# Mutating a minibinder against phosphopantetheine adenylyltransferase

The target is phosphopantetheine adenylyltransferase from Elusimicrobiota.

Target sequence: MLTPAVYAGSFDPVTNGHMDIIRRARDVFGAVIVLVMPNACKRPLFTAQERVELLRQALQGEENVRVEATEGLLTDYLKKNGLKVLVRGLRGEGDLEHELVNAFYNKQFYASAETVFLPGRPEYAFLSSSAVREAFSYGADVSALVPPGVAEALQRKKRF

Starting binder: MSYTEEERREDLKRLLERIMERKGVDVPEDIFDAFDDADRLEDLLDYMLDGGVITEDDVEEALR

Co-folded model of the target and the binder:
Amino acid sequence: MLTPAVYAGSFDPVTNGHMDIIRRARDVFGAVIVLVMPNACKRPLFTAQERVELLRQALQGEENVRVEATEGLLTDYLKKNGLKVLVRGLRGEGDLEHELVNAFYNKQFYASAETVFLPGRPEYAFLSSSAVREAFSYGADVSALVPPGVAEALQRKKRF
Amino acid sequence: MSYTEEERREDLKRLLERIMERKGVDVPEDIFDAFDDADRLEDLLDYMLDGGVITEDDVEEALR
């Protein structure tokens, strides 16, 4: 049995672009762990626990998908759990340079780590958590860009 | 002389180098060359934090 692939990110919030990559990674690798990382240096829109719950809600009923969180380095999580495969989505040419630096250092920290890229669908080329957060801060309706549970959670943020 | 875009870029590059040096890993001379302005290096720093390649503690230790 192959080990699960790991799809790590802050997911603040998860977007429909992320959901596409999660499902495709699950199909390609047989199983995927969605790993929620800390949202350092930024004011998070959702807590780590909220982000985990929103992901689990969005993935309800999906086989071979788990959602977990960690506070430390991605590579420490991989080592502790005997995992080796990292999956990332690529939305466009600008992302590749960042992803290559990340892949280089993840492999420096954990030589067994391998990073696999899945190209994002064209309709999600400009969709990111930060794009959703920015649009939401200006009062835009982002419900078409995120899972329904996320859209509901965002509406509750507006009221408070 | 005012704090320039190039000075900000060099400071960010030096920060990233120091983070990786403190973690004991290789810092190839040209690893950051594709990030040709400060905003792009800042985006990289955020990207590395978001992806869990480095932590907030790594950044704080390197700034001391």

All structures and effects on binding described here are a model's best guesses, computed rather than measured.

## F35→L + R40→K

This mutant was predicted to be neutral, so the starting binder remained the reference. In a binder loop, F35 lay against the target's E97, H98 and V101, and the smaller leucine reached only the first two. On binder helix 3, K40 gave up arginine's salt bridge to target E97 and formed a backbone hydrogen bond with H98. Neither lost contact seemed essential here.

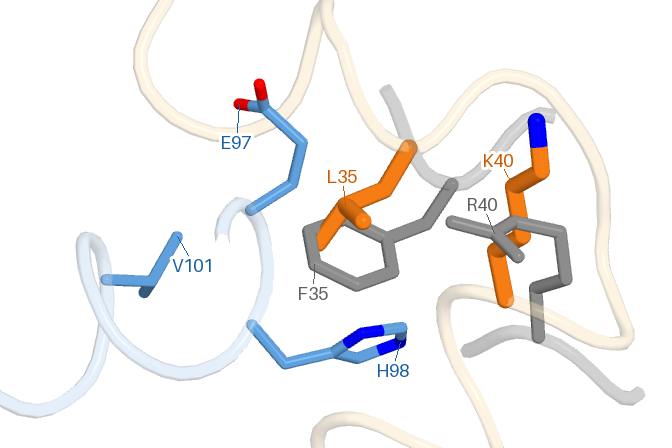
F35→L + R40→K near target E97, H98 and V101, with old side chains in gray, new ones in orange and target residues in blue. Here and below, any dashes link polar atoms that lie close in one sampled model; the text counts only contacts that most of the models share.

## K23→V + G51→W + G52→I

These mutations were predicted to be severely damaging, and no reliable bound structure emerged. Binder K23 had rested on target F109, G51 had grazed M37 and L74, and G52 had shared a backbone hydrogen bond with L74. Glycines let a chain turn tightly and approach its partner closely, so two bulky replacements at the end of helix 3 may have prevented docking, although V23 could have contributed.

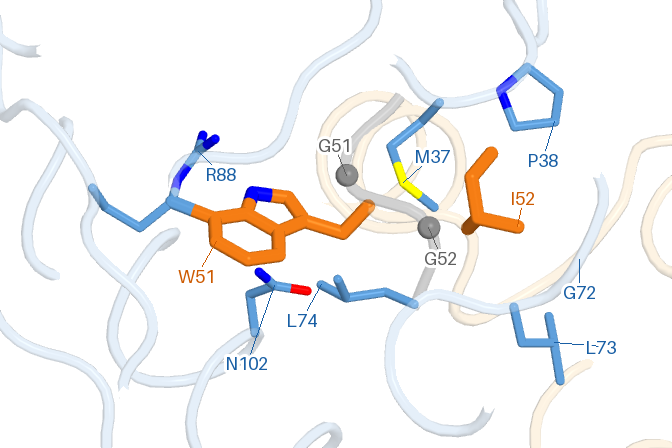
G51→W + G52→I near target M37, L73, L74 and R88.

## A34→Y + L44→F

Affinity was expected to fall sharply. Both aromatics kept their predecessors' partners: Y34 on binder helix 2 met target E97, and F44 on helix 3 met H98 and V101. Nearby, binder F35 lost E97 while I31 gained V101 and Y105. The extra bulk may have shifted the helices, but the contacts did not clearly explain so large a penalty.

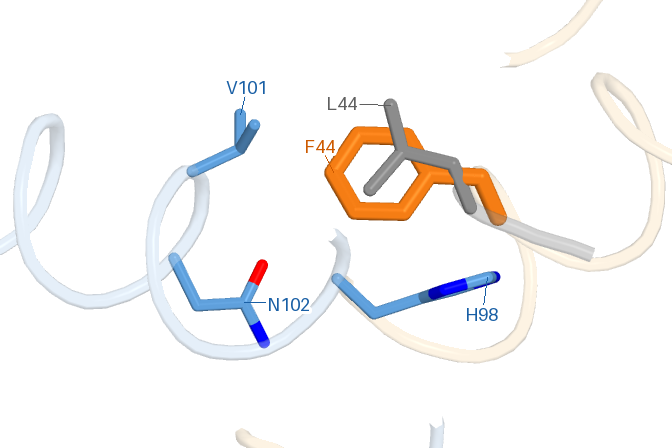
L44→F beside target H98, V101 and N102.

## M20→I + D26→S + Y47→S

The combination was predicted to be tolerated, leaving the reference unchanged. I20 on binder helix 1 still covered target Y105, though loop residue 26 lost its backbone hydrogen bond to it. On binder helix 3, Y47 had contacted target H98 and hydrogen-bonded to E99, whereas serine kept H98 and bonded to N102. This polar patch apparently did not require an aromatic ring.

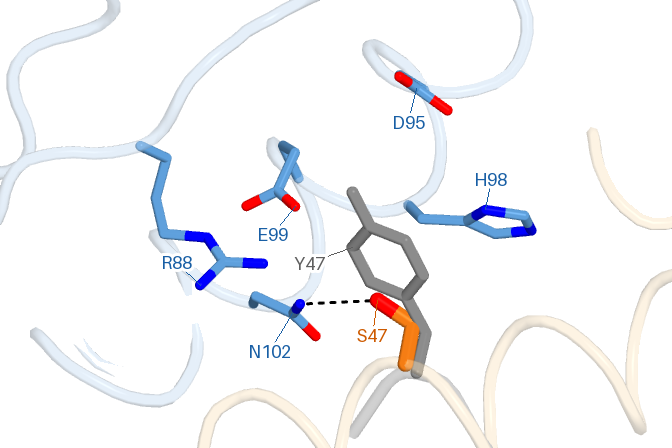
Y47→S near target H98, E99 and N102.

## V27→R + G51→Y

This pair was predicted to be strongly deleterious. Binder Y51 reached target A8, L74, R88 and N102, much more than glycine had, while R27 lost valine's faint touch on Y105. The binder loop around position 27 also loosened: V25 left target Q108, D26 lost its bond to Y105, and P28 left F104. Any benefit from filling the space at 51 was evidently outweighed.

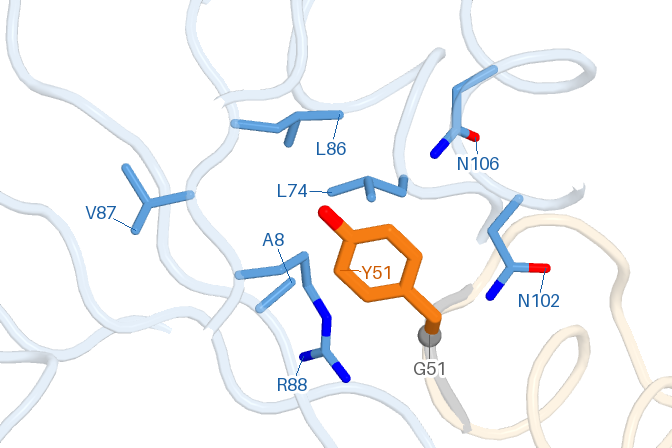
G51→Y near target A8, L74, R88 and N102.

## M20→I + K23→L

The two helix 1 mutations were expected to reduce affinity. Binder I20 stayed on target Y105 and L23 on F109, both reasonable hydrophobic pairings. Elsewhere, binder D26 lost its backbone bond to Y105 and A34 left target E97. Since I20 had already appeared in a neutral mutant, the cost may have come from L23 or from this particular combination.

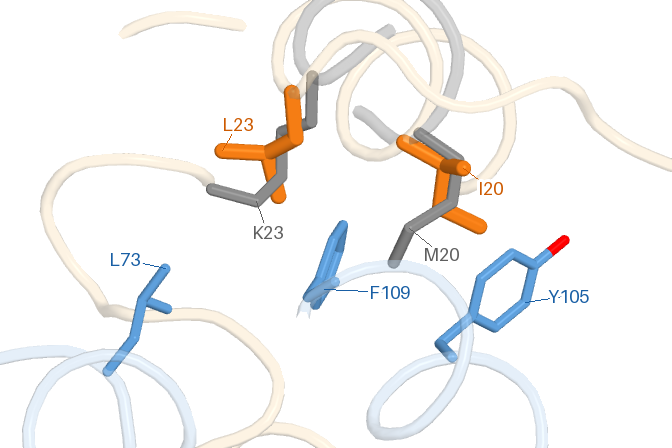
M20→I + K23→L beside target Y105 and F109.

## F35→T + M48→L

A heavy loss of affinity was predicted, and the binder could not be placed with confidence. Binder F35 had covered target E97, H98 and V101, while M48 on helix 3 had lain against V101 and Y105. Threonine is small and polar, and leucine is branched and shorter than methionine, so together they may have weakened the hydrophobic cover over V101.

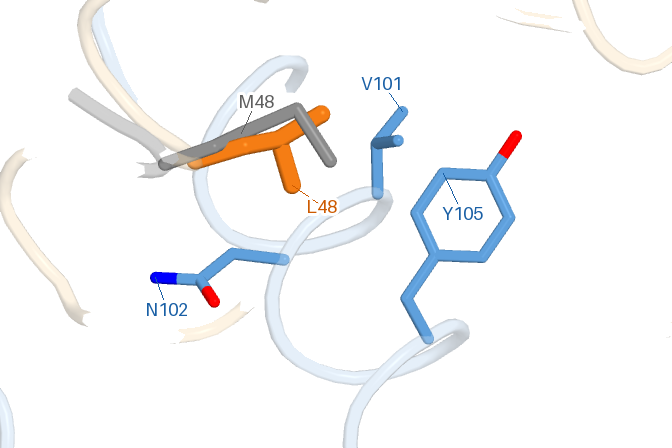
M48→L near target V101, N102 and Y105.

## V25→M + G51→F

This mutant was predicted to be deleterious. In the binder loop, M25 retained valine's contacts with target Y105, Q108 and F109. F51 reached target A8 and R88, but its neighbor D50 lost a hydrogen bond to target S10. A ring at 51 may have disturbed the end of helix 3, though its effect could not be separated from that of M25.

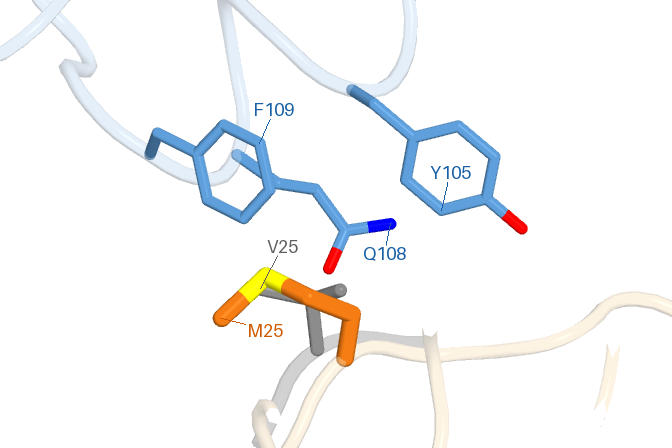
V25→M beside target Y105, Q108 and F109.

## M20→L + V27→D

The prediction for this pair was reduced affinity. Binder L20 preserved the contact with target Y105, but D27 found no lasting partner and D26 lost its backbone bond to Y105. Arginine at 27 had been accompanied by the same loss, suggesting that valine helped hold the loop in shape despite hardly meeting the target.

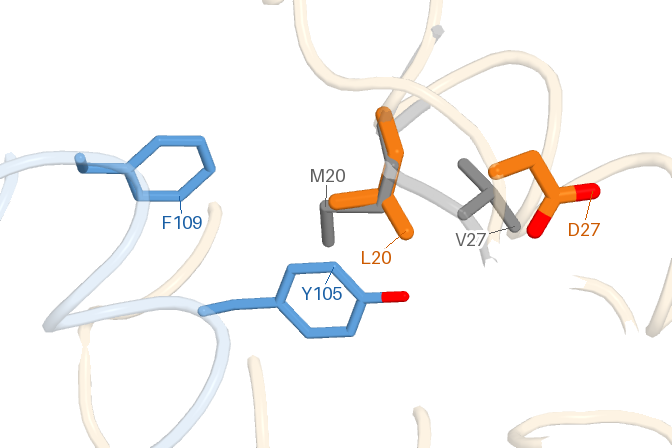
M20→L + V27→D near target Y105 and F109.

## K23→R + A34→L + V53→D

These changes were predicted to be highly damaging and left the binding mode unresolved. Binder K23 had contacted target F109, A34 had contacted E97, and V53, in the loop after helix 3, had sat against N102. Burying aspartate in place of valine would be costly without a compensating charge, making D53 a plausible but unproven culprit.

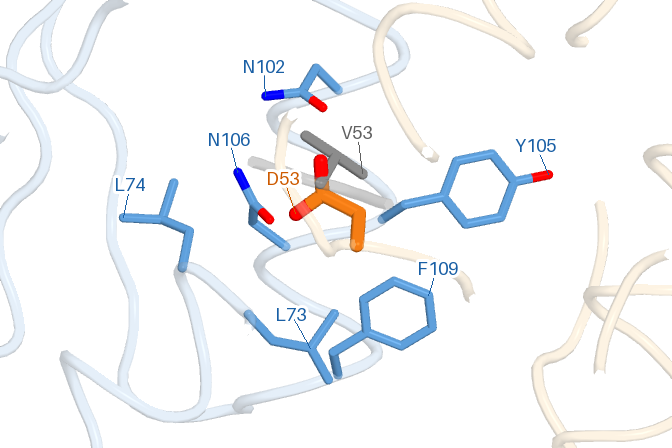
V53→D near target L74, N102, Y105 and N106.

## R40→H + V53→Q + E56→K

This mutant was expected to reduce affinity substantially. Binder Q53 hydrogen-bonded to target N102 and N106 and also touched Y105. However, H40 exchanged the salt bridge with target E97 for a backbone bond to H98, K56 on helix 4 lost glutamate's contact with target A40, and binder D26 lost its bond to Y105. New hydrogen bonds must repay the cost of shedding water, and these may not have done so.

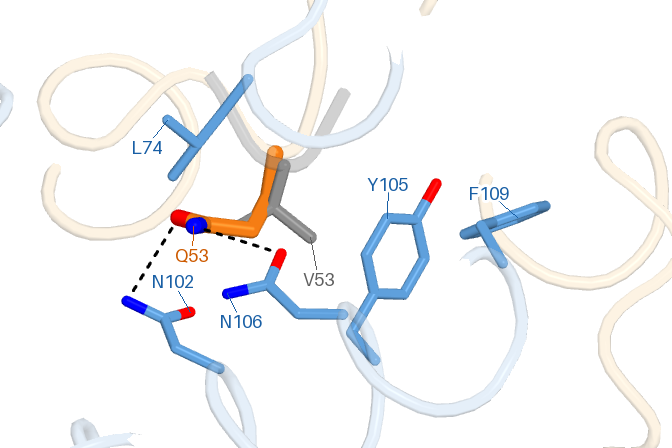
V53→Q beside target N102, Y105 and N106.

## M48→N + G52→Y

The pair was predicted to be very deleterious, yielding no trustworthy complex. N48 put a short polar group where binder M48 had met target V101 and Y105. Y52 added a ring where the binder backbone had bonded to target L74. Either could have disrupted docking, and both positions had been changed in earlier mutants that fared similarly.

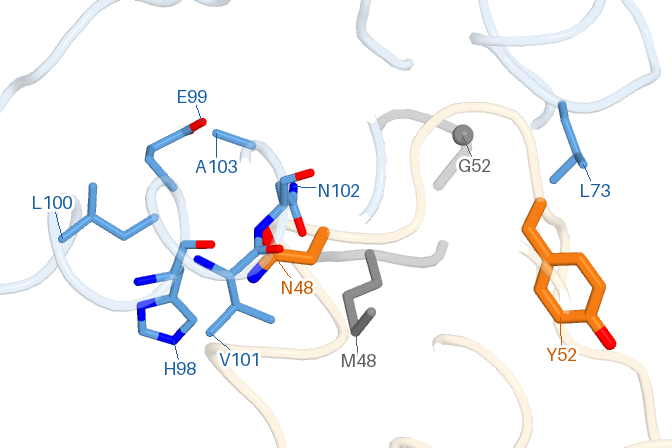
M48→N + G52→Y laid onto the reference pose, near target L73, V101 and N102.

## I31→M + F35→L

A large drop in affinity was expected. On binder helix 2, M31 extended isoleucine's contact with target F104 to V101 and Y105, while L35 only skimmed E97 and H98. Binder D26 and A34 also lost their target contacts. L35 had been tolerated alongside K40, which pointed to M31 or to changing both of these nearby hydrophobic residues at once.

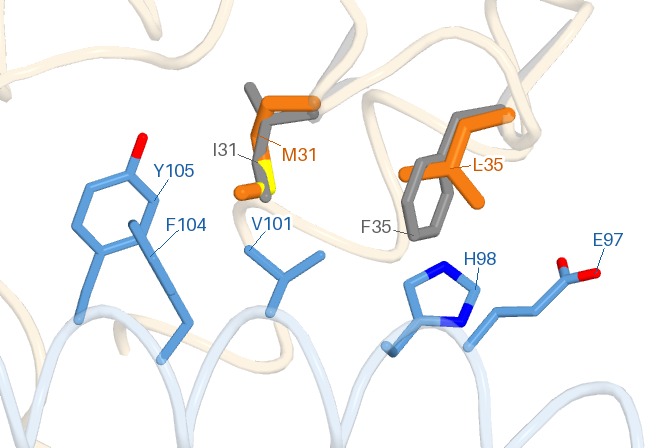
I31→M + F35→L near target E97, H98, V101, F104 and Y105.

## V25→A + D43→S + E56→R

This mutant was predicted to be beneficial and became the reference. Binder A25 kept target Y105 and F109 but released Q108, which gained a backbone hydrogen bond with binder D26. Binder M20 also reached F109, as though the smaller alanine let the region settle closer.

On helix 3, S43 hydrogen-bonded to target H98, which aspartate had only brushed. Removing a negative charge may also have suited the acidic target helix carrying D95, E97 and E99. Binder R56 made only glancing contacts with target N39, A40 and K42. No single mutation could be credited.

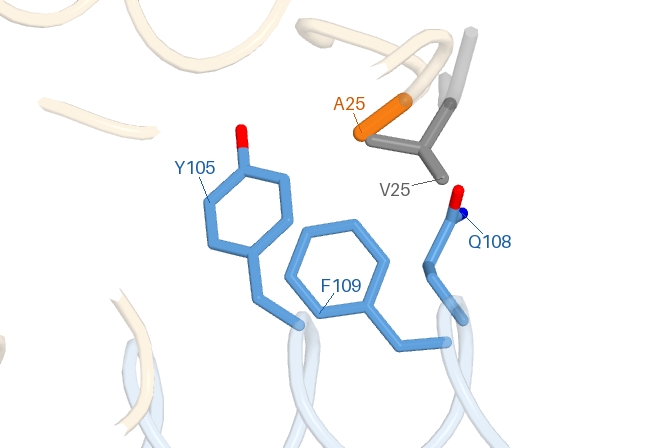
V25→A beside target Y105, Q108 and F109.

## E5→Q + M20→L + Y47→R

Against the new reference, these mutations were predicted to be neutral and were not kept. Binder position 5 had no stable target contact either way, and L20 held target Y105 but lost F109. R47 replaced tyrosine's hydrogen bond to target D95 with a salt bridge, yet sat near the positive R91, so attraction and repulsion may have offset each other. Binder M48 also lost its contacts with target V101 and Y105.

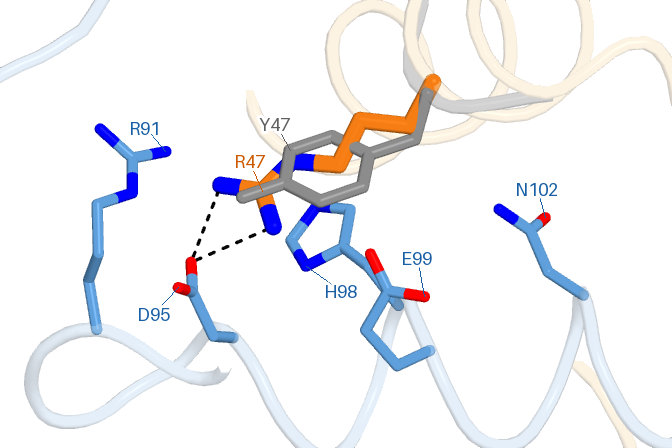
Y47→R near target R91, D95, H98 and E99.

## D26→S + A34→R + Y47→R

Affinity was expected to stay about level, and the reference stood. Binder S26 kept the backbone bonds to target Y105 and Q108 and added another hydrogen bond to Q108. R34 scarcely reached target E97, despite their opposite charges. R47 formed salt bridges with both D95 and E99 but again lay close to target R91, while binder S43 lost its bond to H98. The gains and losses apparently balanced.

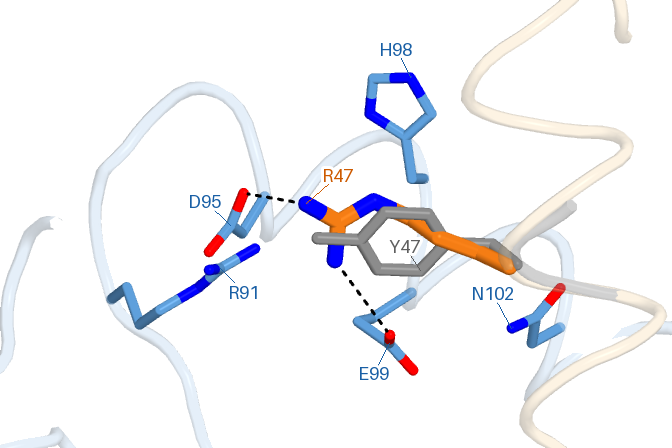
Y47→R among target R91, D95, E99 and N102.

## F35→M + R40→Q

This pair was predicted to be tolerated, with no gain over the reference. Like leucine before it, binder M35 contacted target E97 and H98 but missed V101. R40 had only grazed target H98 in this reference, so glutamine had little to lose, and it formed a backbone bond there.

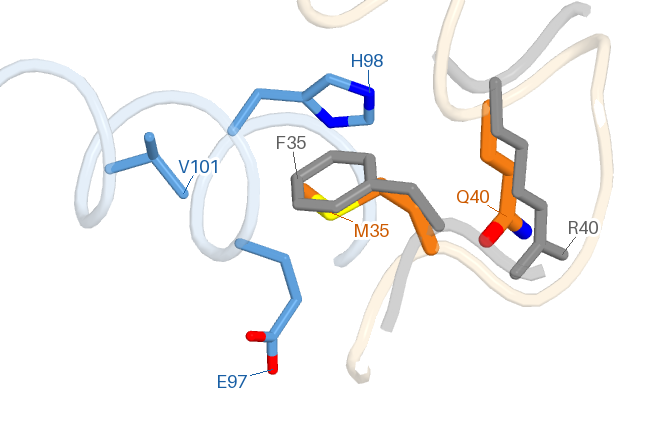
F35→M + R40→Q near target E97, H98 and V101.

## R40→H + V53→Y

The mutant was predicted to be markedly damaging. Binder H40 touched target H98 as lightly as arginine had, while Y53 contacted N106 instead of N102. Binder M20 lost target F109, and M48 lost V101. The ring may have been too large for valine's site, although H40 had also accompanied Q53 and could not be cleared.

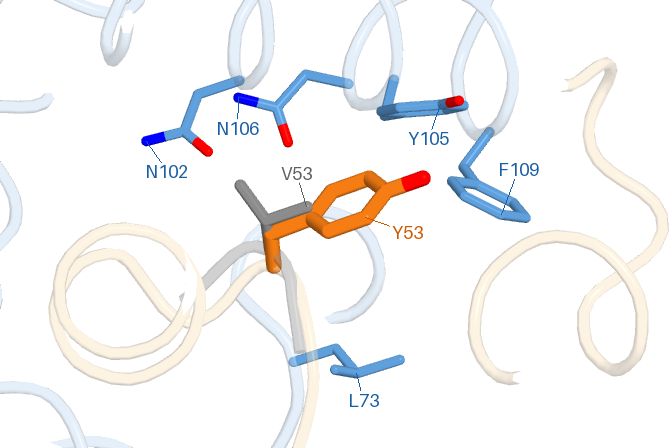
V53→Y near target N102, Y105 and N106.

## K23→L + D26→S

These mutations were expected to enhance affinity and were carried forward. Binder L23 offered target F109 an uncharged hydrophobic partner. S26 let go of target Q108 but kept the backbone bond to Y105, and binder I31 gained V101 and Y105, although a few contacts were lost elsewhere.

L23 had been unfavorable with I20 in the starting binder, where the bond from position 26 to Y105 disappeared. S26 had appeared only in neutral mutants. The benefit therefore probably depended on the pairing or on the mutations already in place.

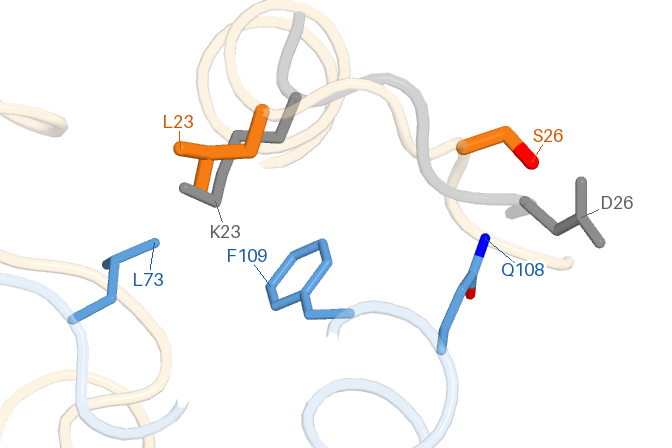
K23→L + D26→S near target L73, Q108 and F109.

## The final binder and what the target wants

The best design carried K23→L + V25→A + D26→S + D43→S + E56→R. It had a confidently modelled interface and was predicted to be far better than the starting binder.

Final sequence: MSYTEEERREDLKRLLERIMERLGASVPEDIFDAFDDADRLESLLDYMLDGGVITRDDVEEALR

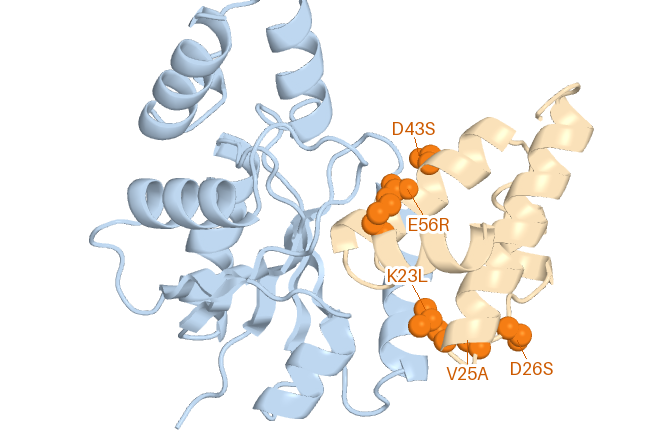
The final complex, with the target in pale blue, the binder in pale orange and the mutated side chains as orange spheres.

The predictions favored hydrophobic cover over target V101, F104, Y105 and F109, supplied by binder M20, L23, A25, P28, I31, F35, L44 and M48. Small residues suited positions 25 and 26, with the backbone of S26 bonding to target Y105. Position 35 could accept leucine or methionine while I31 was retained, but neither replacement of M48 gave a dependable complex.

Along the target's charged patch, the predictions favored polar partners: binder R40 met E97, S43 met H98, and Y47 met R91 and D95. There was some freedom here, since mutants with lysine or glutamine at 40, or serine or arginine at 47, were neutral.

The end of binder helix 3 and the following loop appeared least forgiving. D50 bonded to target S10 and R88, G52 paired with the backbone of L74, and compact V53 sat against N102 and Y105. Although every mutation was tested in combination, the predictions argued for avoiding bulk at 51 and 52, polar or aromatic residues at 53, charge at 27, histidine at 40, and probably a ring at 44.